# Tuning a minibinder against a tetratricopeptide repeat protein

The target is a tetratricopeptide repeat protein from Muribaculaceae, or possibly one domain of it. The site is mostly helical, taking in the target's K42 to R50 and the stretch from E71 to Y88.

Target sequence: MSIPSHILNLIENNAVDEAIVSLDRFIEESGDSAEAYFQRGKLHWQAGHRREAINDYHRAVDIDSASPAREALRLSMSIMNFYNTDLYNP

Starting binder, 94 residues: SFYVRDPERFLKELLRDLRRRVRNPDIRRFIDEALDKIDRNGLKGLSSYEIAPLASIFMRADPAYYRRKFGLPPNATVLDMRDRIRALVIQSLR

Modelled complex:
């Protein structure tokens, strides 16, 4: 089942906390969705919820190996593990 | 309120500066992709998917320096940086 338009409107309007709550309910009612987990992961990252974002990206990739969450996961892990060795002239 | 005369040029110059500082290939590729989207579509080519990770990268690479460049106070958070970058995108739509 595709993500309802009212949730997509919350995402577009940057209503991050409301969009997360609405996606929680959508997933609970409609079951697992790679797209829903991917969108919730992006929202969690925007909210500063790094662990929750990574968990959602993993869930999305587990459902659909071609999900764009795979690239989001790689990037998020690189940022999470950002150390002096990731800089020139640290 | 924060104002930049040419928000596209301003953000592109800071992204190029960030790219020169960062060694990590996944992060460098992401910055290159963001720059390409700006080159193709202007700042409107950046969505929340680019803006939030870019804010995180700026704040990991050199928080004091990038806070100053974006006109943010010394205690600004990653969320404040995210909001500042989004404000540049919104300004560019006018």
């Amino acid at each position: 089942m595709s993500i309802p338009s009212h949730i997509l409107n919350l995402i577009e309007n940057n209503a991050v906390d409301e969009a997360i709550v609405s996606l929680d309910r959508f997933i609970e009612e409609s079951g697992d969705s790679a797209e829903a987990y991917f969108q919730r992961g992006k929202l969690h990252w925007q909210a500063g919820h790094r662990r929750e974002a990574i968990n959602d990206y993993h869930r999305a990739v587990d459902i659909d190996s071609a999900s764009p969450a795979r690239e989001a996961l790689r990037l998020s892990m690189s940022i999470m593990n950002f150390y002096n060795t990731d800089l020139y002239n640290p | 309120s924060f104002y930049v005369r040419d928000p596209e040029r301003f953000l592109k110059e800071l992204l190029r500066d960030l790219r020169r500082r960062v060694r990590n290939p996944d992060i460098r590729r992401f910055i290159d992709e963001a720059l390409d989207k700006i080159d193709r579509n202007g700042l409107k080519g950046l969505s929340s998917y680019e803006i939030a990770p870019l804010a995180s990268i700026f704040m990991r690479a050199d928080p004091a320096y990038y806070r100053r460049k974006f006109g943010l106070p010394p205690n600004a958070t990653v969320l404040d940086m995210r909001d500042r970058i989004r404000a540049l995108v919104i300004q560019s739509l006018r």

Every structure and every effect on binding described here is a computational prediction, not a measurement. Each step makes one or two replacements in the reference, the best design so far. Replacements always refer to the binder.

## Helix 1 and the target's tail

What does R21V do at the end of binder helix 1? It is predicted to impair binding severely. In the reference, R21 forms a hydrogen bond with the target's Y88, backbone to backbone, whereas with valine the binder cannot be placed reliably at all. Valine has the same backbone groups, so the cause may be the loss of arginine's long, charged side chain or valine's poorer fit in a helix.

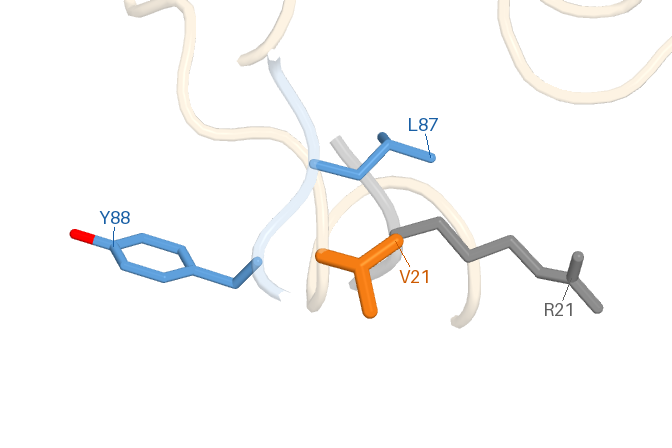
R21V is shown near the target's L87 and Y88, with the old side chain gray, the new one orange and target residues blue. Only one of the repeated predictions is pictured each time, with dashes for its possible hydrogen bonds; the discussion ignores those that don't recur across predictions.

## The central surface around W45 and I79

How does I57M fare in helix 3? It is computed to be unfavorable. Isoleucine rests against the target's I79, and the longer methionine reaches L75 as well. Elsewhere, however, binder N24 loses its hydrogen bond and packing with the target's D86, and binder Y49 leaves the target's A72. The extra reach may shift the binder at the expense of its other contacts.

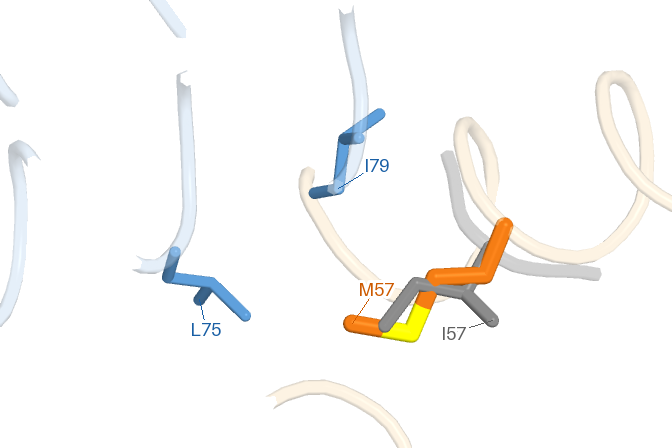
I57M is shown with the target's L75 and I79.

What follows from R82Q in helix 5? The predicted effect is positive, and this design becomes the reference. Arginine and glutamine both form a hydrogen bond to the backbone of the target's Q46, so the contacts do not explain the gain. Possibly a shorter, neutral side chain sits more comfortably near the target's positively charged R50.

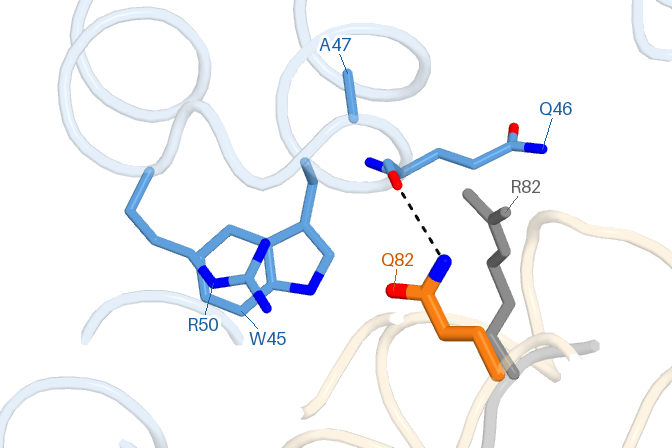
R82Q is shown with the target's W45, Q46, A47 and R50.

What happens with S56Y in helix 3? It is expected to reduce affinity. Serine forms hydrogen bonds with the target's W45 and R50 and touches I79. Tyrosine lies against the same residues without those bonds, while binder S48 gains packing with the target's Q46. Added bulk appears to be a poor exchange for polar bonding here.

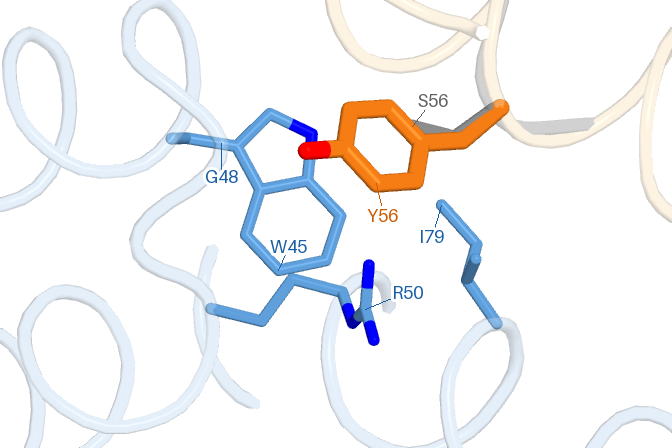
S56Y is shown with the target's W45, G48, R50 and I79.

And A52L, one turn earlier in that helix? Its predicted effect is strongly negative. Alanine's methyl group sits against the target's Q46, but leucine yields no dependable model of the complex. The likely reason is that the two surfaces are too close here to admit a larger side chain.

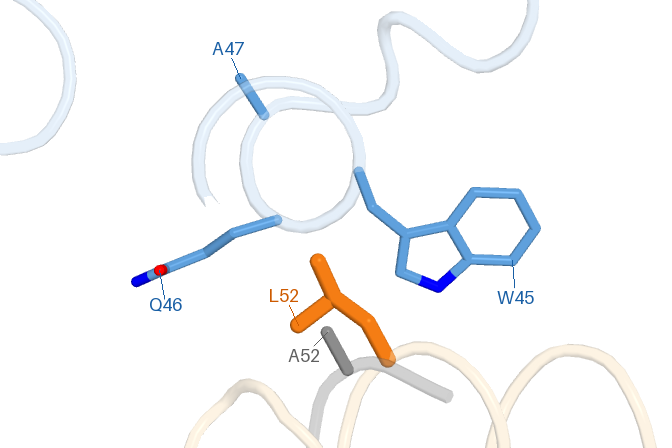
A52L is shown with the target's W45, Q46 and A47.

## Helices 1 and 2

What is the combined effect of R21Y and R29Q? The pair is computed to be highly unfavorable. In the reference, R21 makes its backbone bond to the target's Y88, while R29 forms a salt bridge with the target's E71 and lies near the like-charged R74. Glutamine would give up both that attraction and that repulsion, but the new complex is too uncertain to read. Neither replacement can be blamed alone.

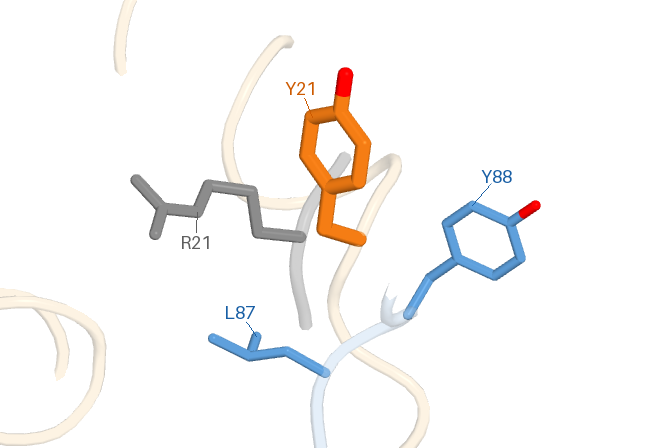
R21Y is shown with the target's L87 and Y88.

What about R21F by itself? It is predicted to impair binding greatly. The backbone bond to the target's Y88 survives, and the ring meets P90. Binder A61, L79 and Q82 gain contact with the target's F82, A47 and Q46 respectively, while binder N24 stops packing against D86. These contacts do not account for so large a loss. Taken together, the variants at position 21 suggest that arginine matters, perhaps through its charge or its role in the binder's own fold.

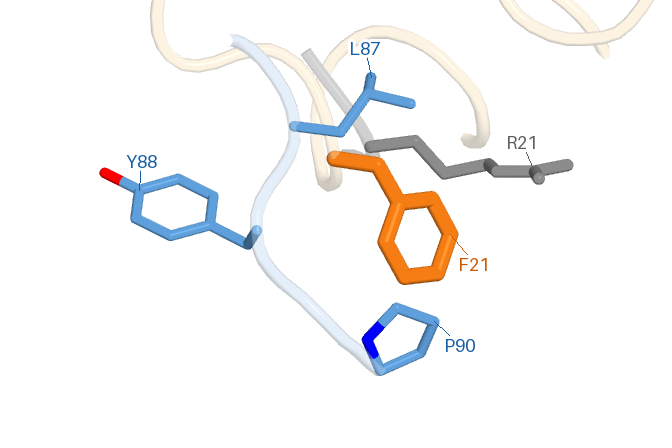
R21F is shown with the target's L87, Y88 and P90.

## Helix 3 and the following loop

How do S48N and S56D act together? They are expected to enhance affinity, and both enter the reference. Position 48 trades a hydrogen bond to the target's Q46 for one to N14, while still touching Q46. At position 56, aspartate keeps the hydrogen bond to the target's W45, packs against it and turns the bond with R50 into a salt bridge, though it leaves I79. Binder Y49 also reaches the target's F38, and binder R60 settles against I79 but loses its bond to the F82 backbone.

Pairing a carboxylate with R50 is a plausible source of the gain, especially with the binder's own positive R60 nearby. The step does not separate the two replacements, however.

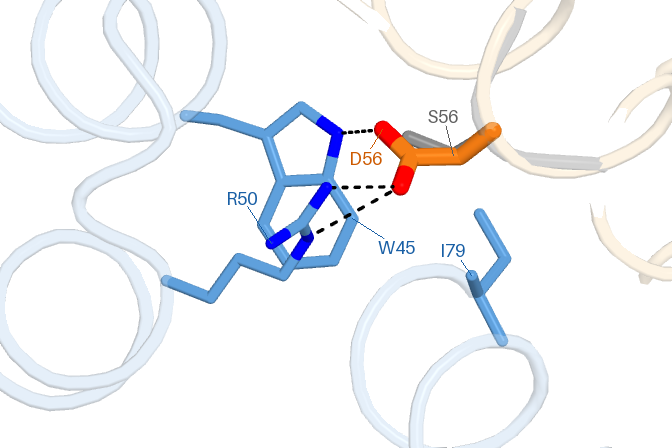
S56D is shown with the target's W45, R50 and I79.

Does P73S, in a binder loop, make a difference? Predicted binding is essentially unchanged, and the reference keeps proline. Neither residue has lasting contact with the target, so any loosening of the loop seems to matter little.

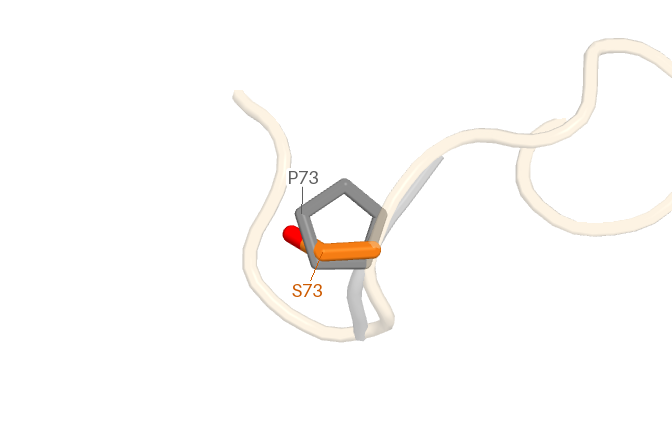
P73S is shown with no target residue near enough to draw.

What does P53L do within helix 3? It is predicted to improve binding and is carried forward. Both proline and leucine lie against the target's W45 and L75, but leucine offers more hydrophobic surface and restores the backbone NH that helices use, either of which could help. Its neighbors also shift. Binder Y49 leaves the target's F38 and A72, meets W45 and forms a hydrogen bond with Y57, while binder N48 moves its packing from Q46 to N14.

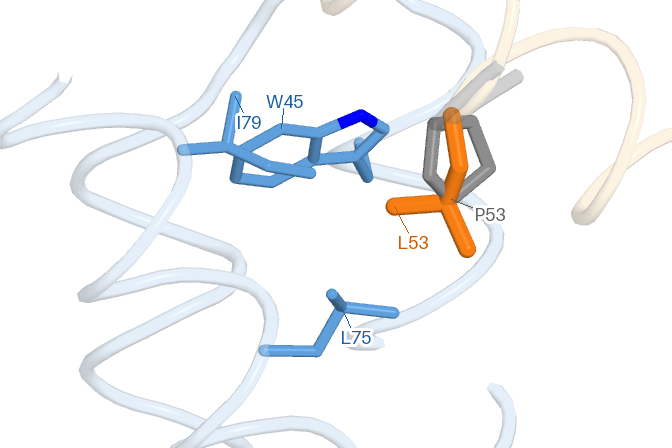
P53L is shown with the target's W45, L75 and I79.

What comes of Y49L with R60K? The predicted effect is negative. Leucine keeps tyrosine's contact with the target's K42 and W45 but has no hydroxyl to bond with Y57. Lysine still touches the target's F82, yet loses arginine's packing and backbone hydrogen bond at I79. Binder L53 slides from L75 to I79, and binder N24 regains its bond and packing with D86. The lost hydrogen bonds may outweigh that recovery and the relief of repulsion from the target's R50, but either replacement could be responsible.

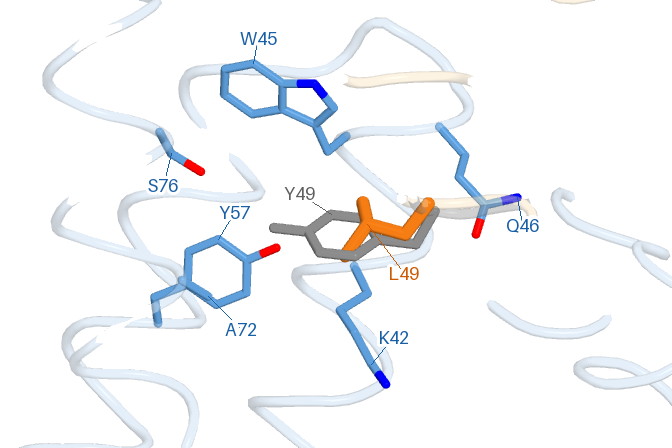
Y49L is shown with the target's K42, W45, Q46, Y57, A72 and S76.

How does Y49I fare alongside D56L? The pair is expected to reduce affinity sharply. Isoleucine touches the target's K42 and W45 without bonding to Y57. Leucine at 56 lies against W45, R50 and I79, giving up the hydrogen bond to W45 and the salt bridge, and binder L53 again moves from L75 to I79. The shares of the loss are unknown, but as with S56Y, plain packing seems an inadequate substitute for polar partners.

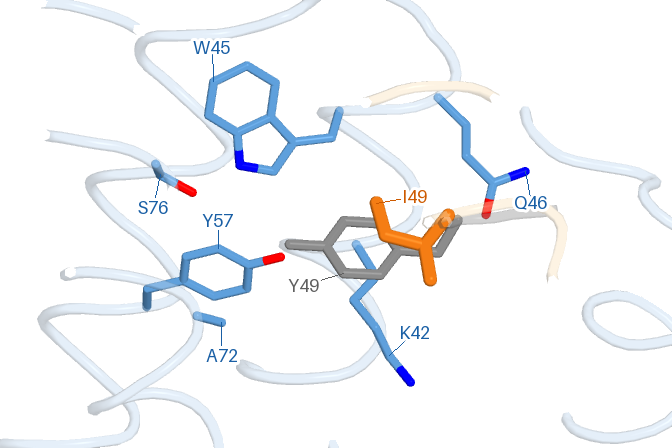
Y49I is shown with the target's K42, W45, Q46, Y57, A72 and S76.

## The rim of the interface

What is the effect of N48Y? It is computed to be about neutral, so asparagine stays. By now N48 simply rests against the target's N14, and tyrosine does the same. This position apparently has room for a ring but gains nothing from it.

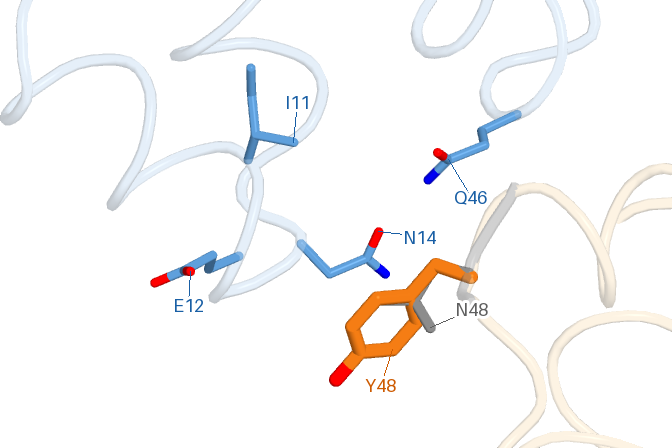
N48Y is shown with the target's I11, E12, N14 and Q46.

What happens when helix 5 takes L79K? Expected affinity hardly moves, and leucine is retained. Binder L79 only grazes the target's Q46, A47 and G48, and lysine makes no persistent contact, so there seems to be little to lose.

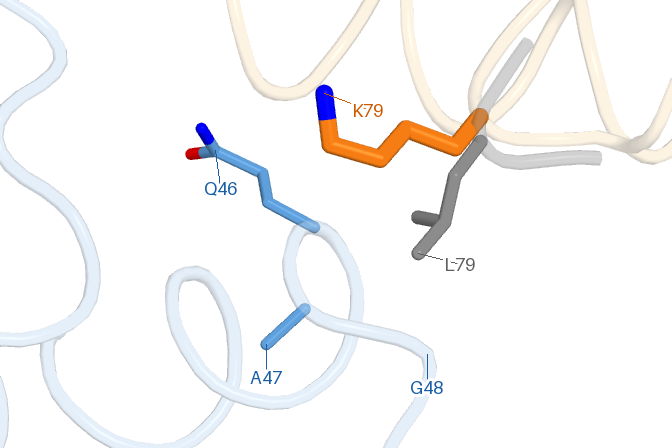
L79K is shown with the target's Q46, A47 and G48.

And R20K in helix 1? The predicted effect is negligible, leaving the reference as it is. Arginine just brushes the target's Y88, and lysine keeps the charge without engaging the target. Position 20 appears peripheral, although it adjoins the sensitive R21.

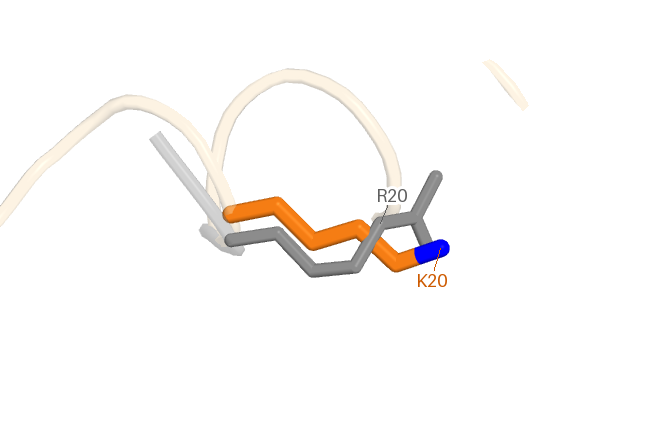
R20K is shown with no target residue within drawing range.

What do R28Y and Q82I do as a pair? Binding is predicted to stay about the same, and neither is adopted. Position 28 makes no steady contact as either residue. Isoleucine at 82 loses the hydrogen bond to the target's Q46 backbone and only skims that residue. Binder R21 gains contact with the target's L87, and L53 and D56 with I79, while V22 leaves the target's F82. The Q46 bond may be dispensable, or these shifts may offset its loss.

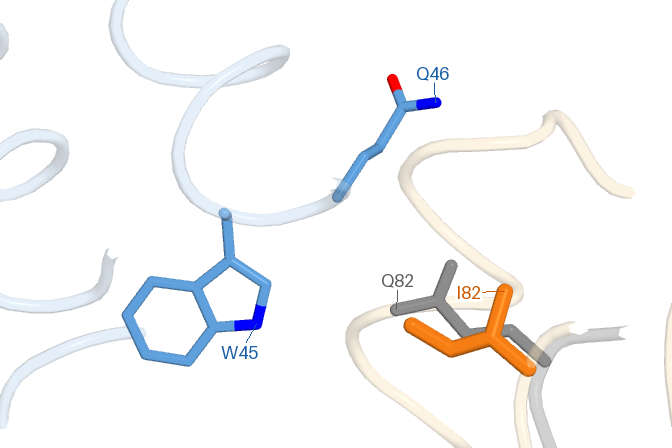
Q82I is shown with the target's W45 and Q46.

What if L79G removes a side chain altogether? The computed outcome is much the same, and leucine remains. Its faint contact with the target's Q46, A47 and G48 disappears, supporting the inference from L79K that this side chain adds little to the interface.

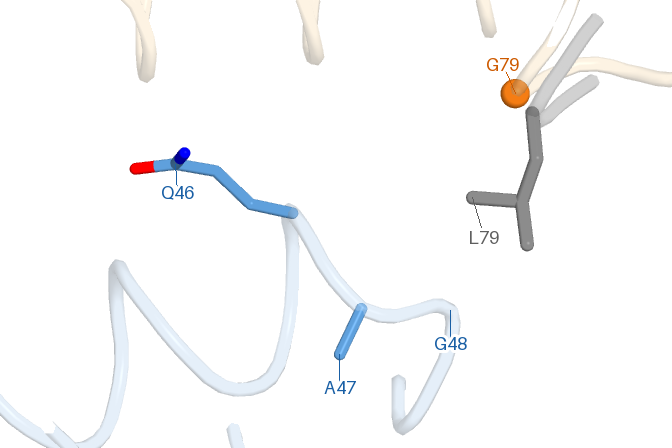
L79G is shown with the target's Q46, A47 and G48.

## The finished design and its site

The best design carries S48N, P53L, S56D and R82Q. It is predicted to bind far better than the start, and its interface is modelled with confidence.

Final sequence: SFYVRDPERFLKELLRDLRRRVRNPDIRRFIDEALDKIDRNGLKGLSNYEIALLADIFMRADPAYYRRKFGLPPNATVLDMQDRIRALVIQSLR

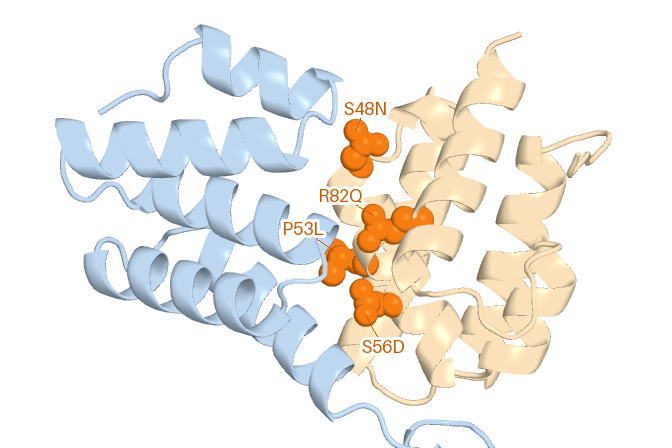
The whole final complex is shown with the target pale blue, the binder pale orange and the side chains that differ from the start as orange spheres.

The predictions favor a hydrophobic center on the target's W45, L75, I79 and F82. Binder L53 and I57 cover it from helix 3, with V22, I27, F30 and A61 adding contacts that were not tested by replacement. Size matters: leucine is preferred to proline at 53, isoleucine to methionine at 57, and small alanine to leucine at 52.

Around that center, they favor specific polar partners, though much of the evidence comes from paired replacements. Aspartate at 56 serves the target's W45 and R50, tyrosine at 49 reaches Y57, and arginine at 60 bonds to the I79 backbone. Glutamine is preferred to arginine at 82. Binder R21 and R23 hold the target's tail through backbone bonds, and the untested D26 pairs with R74 and S78.

Binder positions 20, 28, 48, 73 and 79 appear tolerant of the replacements tried. The predictions argue against valine or aromatic residues at 21, added bulk at 52, and large hydrophobic side chains in place of polar bonding at 56.